Substitutions in a minibinder against a Pasteurella NTF2 fold immunity protein

Target, the immunity protein or one domain of it: MENNETETVALITNKLIAFINEMNKWELKNRAISDELSSKEDLTDDDIEKSREVRRNGLEAIYSKYCTERILKLKSGRMVSLMCSTPPEYAIDTQPIEKIERINKNKYHIYTNQLDGFKHNFRYTIVFKKGEWRFDKKEWFGEEKWESMSL

Starting minibinder, 94 residues: MSLLEKILEFMRDRAKEKVAKASDKVKERFAKVLKEMLELLKGELPDEKVDKVIDSFGIYFPLSGSDFQYILNKGIEEFKKLLEEIIEYVEKSI

Modelled complex:
Amino acid sequence: MENNETETVALITNKLIAFINEMNKWELKNRAISDELSSKEDLTDDDIEKSREVRRNGLEAIYSKYCTERILKLKSGRMVSLMCSTPPEYAIDTQPIEKIERINKNKYHIYTNQLDGFKHNFRYTIVFKKGEWRFDKKEWFGEEKWESMSL
Amino acid sequence: MSLLEKILEFMRDRAKEKVAKASDKVKERFAKVLKEMLELLKGELPDEKVDKVIDSFGIYFPLSGSDFQYILNKGIEEFKKLLEEIIEYVEKSI
Repeated sequence: MENNETETVALITNKLIAFINEMNKWELKNRAISDELSSKEDLTDDDIEKSREVRRNGLEAIYSKYCTERILKLKSGRMVSLMCSTPPEYAIDTQPIEKIERINKNKYHIYTNQLDGFKHNFRYTIVFKKGEWRFDKKEWFGEEKWESMSL
Repeated sequence: MSLLEKILEFMRDRAKEKVAKASDKVKERFAKVLKEMLELLKGELPDEKVDKVIDSFGIYFPLSGSDFQYILNKGIEEFKKLLEEIIEYVEKSI
């Protein structure tokens, strides 16, 4: 039992690290595209629409790989806004894992602390579905409670 | 300093940075984006334009979607006032 839990913790830790690294790449690319658009002299609506397609397709590919279908089907949050921060929210060297909490055999919470930016405390929910672990929720600790935020 | 105040200060600093490097044409577009966001916050923007206005705003302001949602939930009146301040600042620089 402890050996299986230890293996599961290592697996979900590696899943989070991989997710963070892929989201970092998406954020850096997305921000670079957005910065170019914001400075462009003759920006057209077509330029903006084409950029949205590129940015959305990149994010959808990551969510398809790492997140539950529930997250993929949301018509809100980052899938709609495509917002990303500077510095990037996702960077492995500035978002260390603080602790991992088992909720049950199919569900864990992973706690991270953001060391830069607005220094949020994050809590990820990862669930085992259809033979694999997938992210289903991200929260930040506000003043008194955990509040939902976008993956 | 509260999280709300930190985010608003970040946006003020970002606006100053954008204005310092922008041509008058880019400044005019920036001001238009800010005015459309203000219309959205006042409930005056047509529903079909909302997603485009939010995306255009995010092009200029590198906030996470959750920081943006936090402002809308906790500081919408302060956000409106900041937008009015930034619009005036941008237009004075033209």

The site included a helical stretch of the target around R31 and S38, the charged residues D45, R52 and R55, a loop carrying M83 and T86, and an aromatic patch formed by F118, H120 and W140. All structures and outcomes were computed rather than measured, so every effect on binding should be read as a prediction. Each mutant was compared with the parent sequence, meaning the best design up to that point. Substitutions always refer to the binder.

1. P62G/S66G was predicted to be neutral for binding. In a binder loop, P62 had rested against target R31, S85 and T86; glycine gave up that packing but kept the backbone hydrogen bond with T86. In helix 4, G66 only grazed target M149, which serine had contacted more fully. Binder K18 gained a salt bridge to target D35, possibly offsetting the losses. The starting design remained the parent sequence.

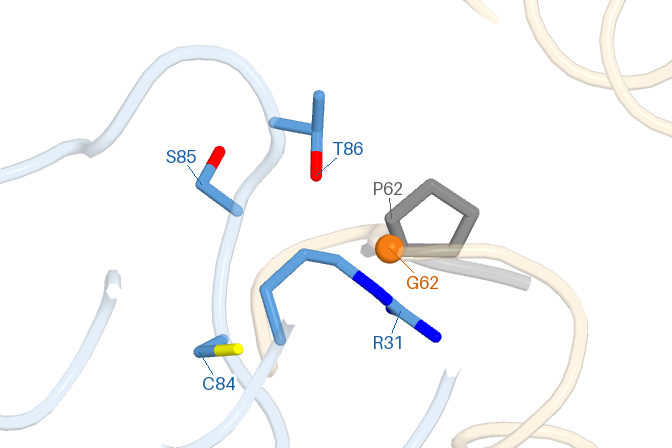
P62G, with the old side chain in gray, the new residue in orange and target R31, C84, S85 and T86 in blue. In every panel, a dashed line is a polar contact in that particular model; some don't hold up in repeat predictions, and the text doesn't count them.

2. K6F/I59S sent predicted affinity sharply down. In helix 3, I59 had lain against target S34, L37 and S38, with a backbone hydrogen bond to R31; serine retained only the S34 contact. In helix 1, F6 met target F118 as lysine had, but binder F10 lost its contact with that ring. Placing a small polar group at a packed position was a plausible cause, although the substitutions were not separated. Both were discarded.

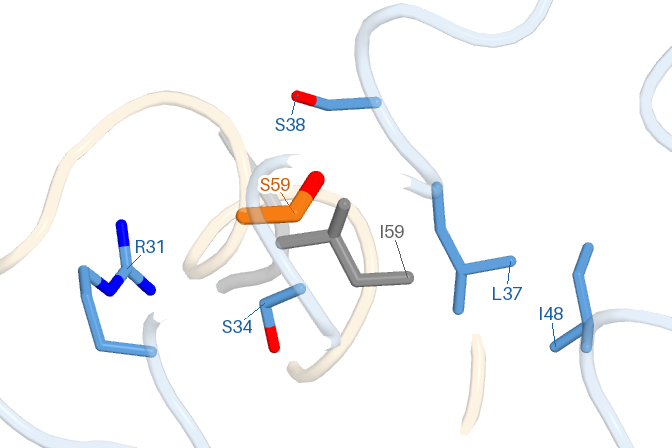
I59S beside target R31, S34, L37, S38 and I48.

3. With the parent sequence as the baseline, F10V left modelled affinity about level. This helix 1 position touched target F118 with either side chain, suggesting that a smaller hydrophobic group could stand in for the aromatic ring. F10 was retained.

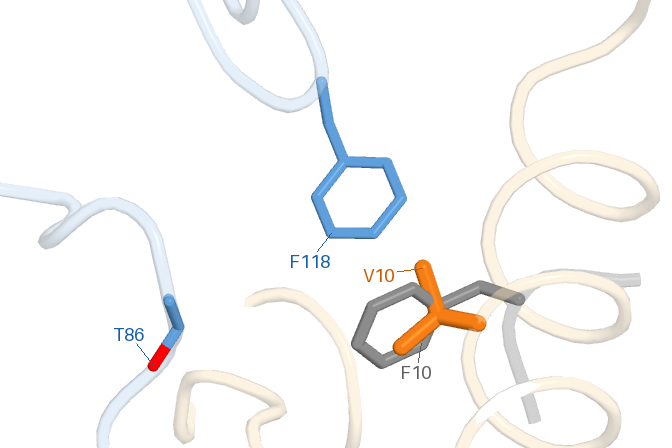
F10V with target T86 and F118.

4. Once R29N was made, the predicted interaction was strengthened. In helix 2, arginine had hydrogen-bonded to the target backbone at S38 and K40 and leaned on L43. Asparagine bonded to the backbone at K40 and E41. Binder K18 gained packing and a hydrogen bond to the backbone at target S38, and binder V26 met target S39, while the salt bridge from binder K25 to target D42 was lost. The shorter amide may have let this target loop settle closer to the binder. R29N was carried forward.

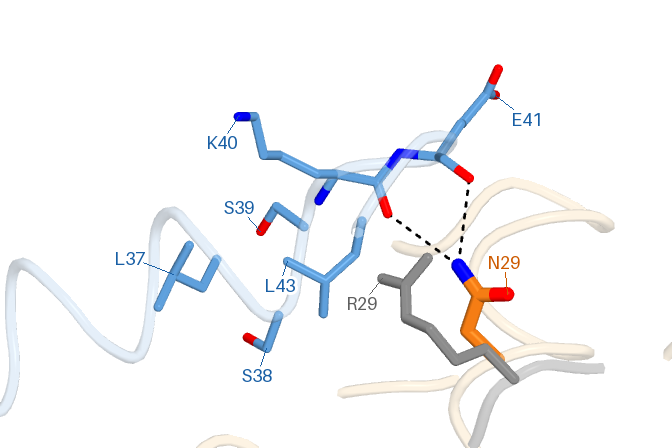
R29N alongside target residues L37 through E41 and L43.

5. Swapped into the parent sequence, R14K/I59F boosted computed binding. In helix 1, R14 had placed a positive charge near target R31, whereas lysine made no persistent target contact. F59 kept the backbone hydrogen bond to target R31 and the contacts with S34, L37, S38 and I48, and also reached R55. Binder K52 shifted its packing from target D45 to I48, and binder K18 lost its packing against target S38. Reduced charge repulsion, fuller packing by the ring, or both could have accounted for the gain. Both substitutions were kept.

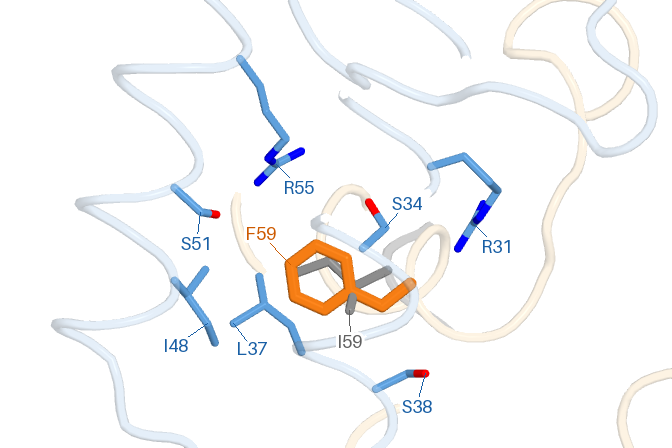
I59F among target R31, S34, L37, S38, I48 and R55.

6. S64R/D67L was neutral for predicted binding. The binder's loop residue S64 had hydrogen-bonded to target E89; arginine instead lay along E89, F118, H120 and F122 and bonded to the F118 backbone. In helix 4, L67 still touched target F118 but lacked aspartate's hydrogen bond to H120. Binder K6 lost contact with target F118, as did binder F59 with target S38 and I48. Gains and losses may have cancelled, and neither substitution was adopted.

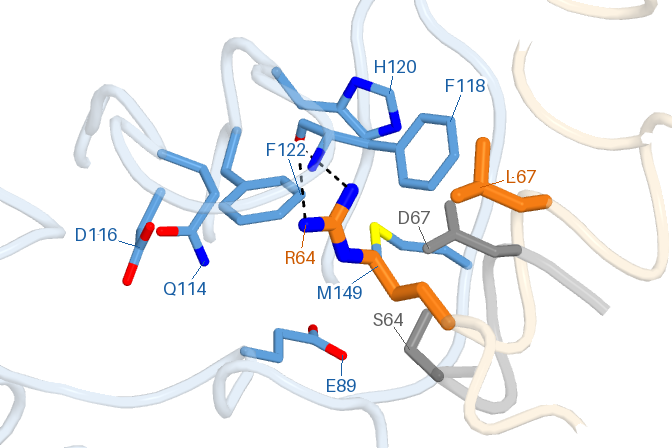
S64R/D67L with nearby target residues, including E89, F118, H120 and F122.

7. P62G/D67E brought computed affinity down. Glycine again preserved the backbone bond to target T86 while losing proline's packing, and E67 reproduced the contacts of D67 with target F118 and H120. Binder K52 lost contact with target I48, and binder F59 with target S38. Because P62G had been tolerated in mutant 1, on a different background, the decline could not be assigned to glycine alone. The pair was dropped.

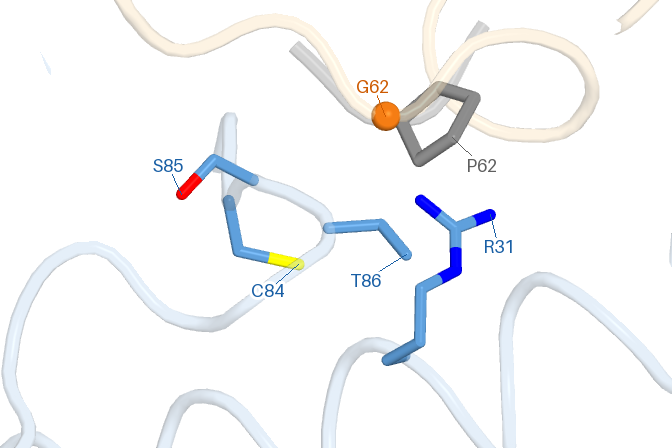
P62G next to target R31, C84, S85 and T86.

8. Relative to the parent sequence, D67H kept predicted affinity at baseline. Histidine maintained the contact with target F118 and the hydrogen bond to H120, and added a contact with W140. A negative charge therefore appeared unnecessary here, though the added contact brought no evident benefit. D67 stayed.

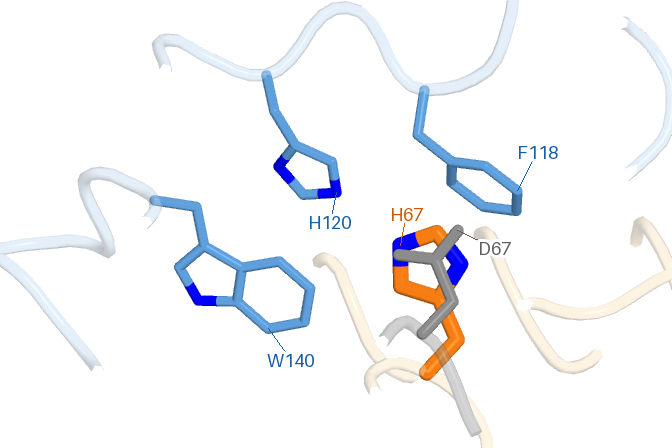
D67H with target F118, H120 and W140.

9. With F61D in place, the modelled interaction was undermined. This loop phenylalanine had only brushed target M83, and aspartate found no lasting partner, so direct contacts explained little. Elsewhere, binder L3 and K52 lost packing with target H120 and I48, respectively, and binder K18 lost its bond to the target S38 backbone. New polar links joined binder S66 to target E89 and binder D67 to target K119. These scattered shifts suggested that the ring had helped hold the binder's shape. F61 was retained.

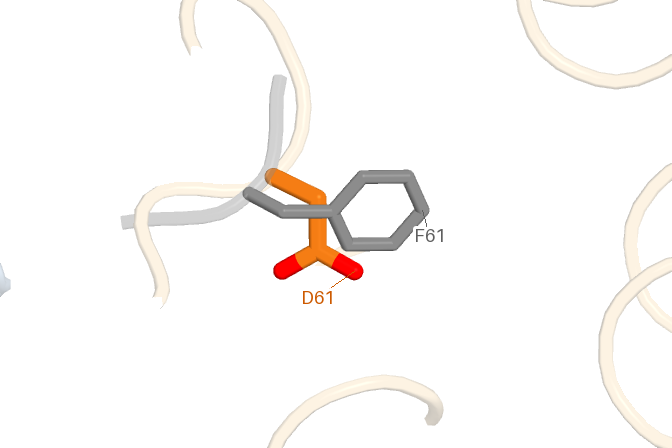
F61D, with no target residue near enough to be drawn.

10. Introduced into the parent sequence, I7L did not appreciably alter expected binding. Both isomers contacted target F118 from helix 1, so side-chain branching seemed to matter little. The substitution was not kept.

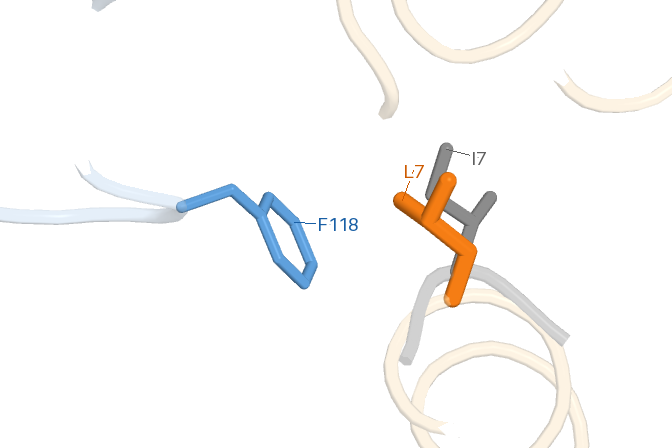
I7L beside target F118.

11. L63Q was predicted to be strongly destabilizing for binding. The loop leucine had sat against target F118. Glutamine lost that contact and formed a backbone-to-backbone hydrogen bond with target C84, while binder F59 lost contact with target R55. The new bond probably could not make up for replacing a hydrophobic group with a polar amide beside the aromatic patch. L63 stayed.

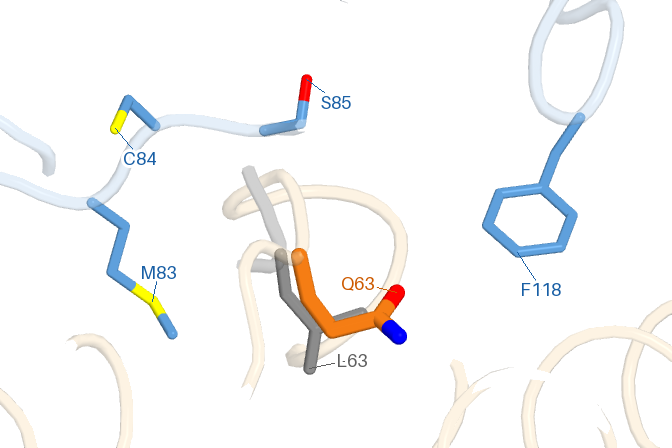
L63Q with target M83, C84, S85 and F118.

12. F10Y/G65E left computed affinity flat. Y10 remained against target F118 and added a hydrogen bond to the T86 backbone, while binder P62 lost its own bond to that residue. In helix 4, G65 had scarcely reached target M83; glutamate contacted G77, R78 and S150 and hydrogen-bonded to S81. The lost backbone bond, or the cost of partly burying a charge, may have offset these additions. The parent sequence was unchanged.

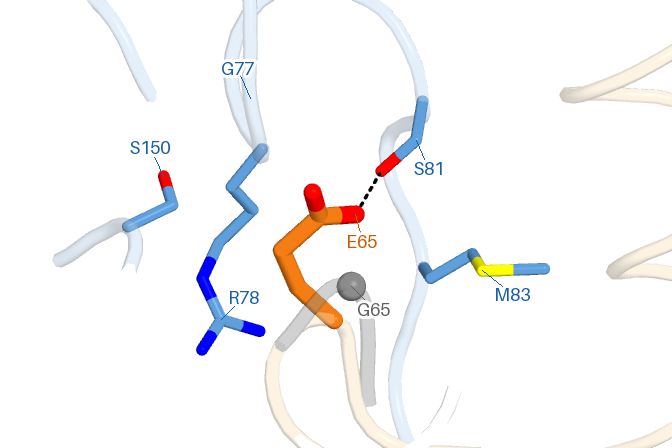
G65E among target G77, R78, S81, M83 and S150.

13. Against the parent sequence, K6L held modelled affinity at baseline. Leucine met target F118 just as lysine had, suggesting that this contact relied on the hydrocarbon part of the side chain rather than its charge. K6 was retained.

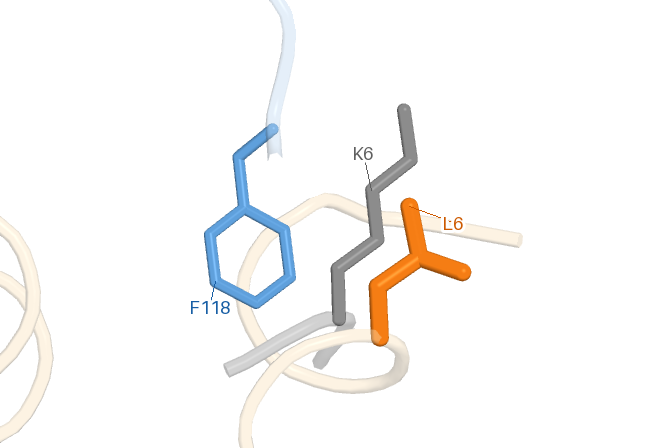
K6L next to target F118.

14. Once Y70R was made, the predicted interaction was preserved at about the same strength. Arginine in helix 4 kept tyrosine's contact with target W140 and added a salt bridge to E147. Such bridges often yield little when water competes for the charges, which may have applied here. Y70R was not adopted.

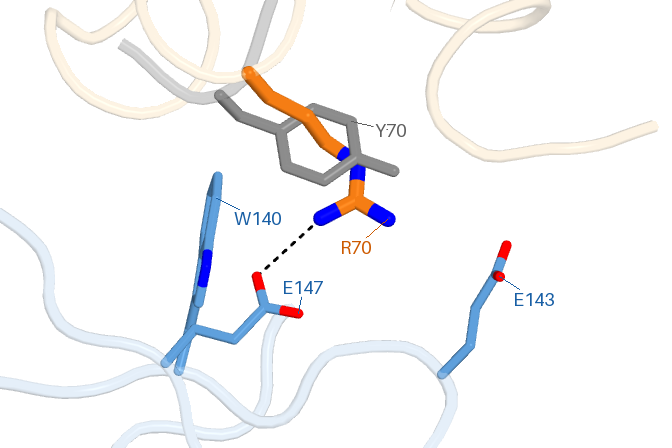
Y70R with target W140, E143 and E147.

15. Placed in the parent sequence, G65P boosted predicted binding. Where glycine had made only glancing contact with target M83, proline nestled against R78, M83 and S150, although binder F59 lost its contact with target R55. Proline suits the start of a helix and may have stiffened helix 4 while filling space. Since glutamate had added contacts here without a net gain in mutant 12, rigidity or nonpolar character possibly mattered more than bulk. G65P was kept.

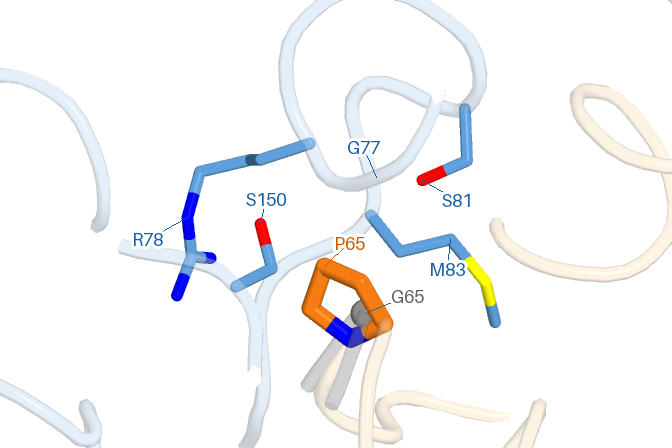
G65P among target G77, R78, S81, M83 and S150.

The best design overall carried R14K/R29N/I59F/G65P. It was predicted to bind far better than the starting design, and its interface was modelled with confidence.

Final sequence: MSLLEKILEFMRDKAKEKVAKASDKVKENFAKVLKEMLELLKGELPDEKVDKVIDSFGFYFPLSPSDFQYILNKGIEEFKKLLEEIIEYVEKSI

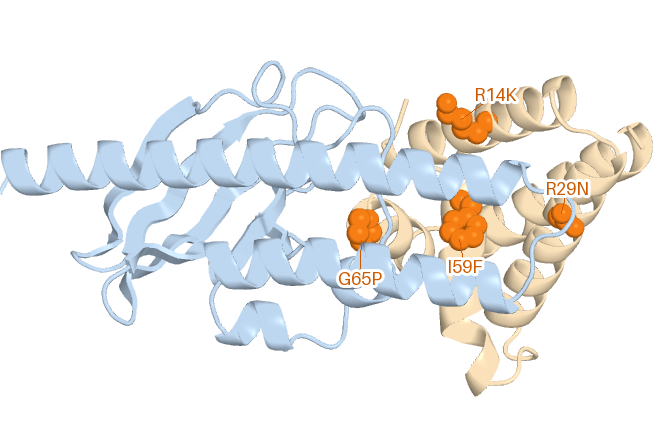
The final complex, with the target in pale blue, the binder in pale orange and the R14K/R29N/I59F/G65P side chains as orange spheres.

Taken together, the predictions favored a nonpolar center on the binder: leucine at 63 against target F118, proline at 65 against target R78, M83 and S150, and phenylalanine at 61, perhaps as internal support. They also favored phenylalanine at 59 together with lysine at 14, which stayed clear of target R31, though these were tested only as a pair. Polar contacts flanked this center, with asparagine preferred over arginine at 29 for bonding to the target backbone at K40 and E41. Binder K52 formed a salt bridge with target D45, and binder D55 with target R52 and R55, but neither position was varied.

Around the target's aromatic patch, binder positions 6, 7, 10, 67 and 70 tolerated alternatives that maintained packing, and extra contacts there did not by themselves improve predicted binding. The changes to avoid, according to the predictions, were chiefly polar replacements of central hydrophobic residues, namely L63Q, F61D and I59S (tested only with K6F), along with the P62G/D67E combination.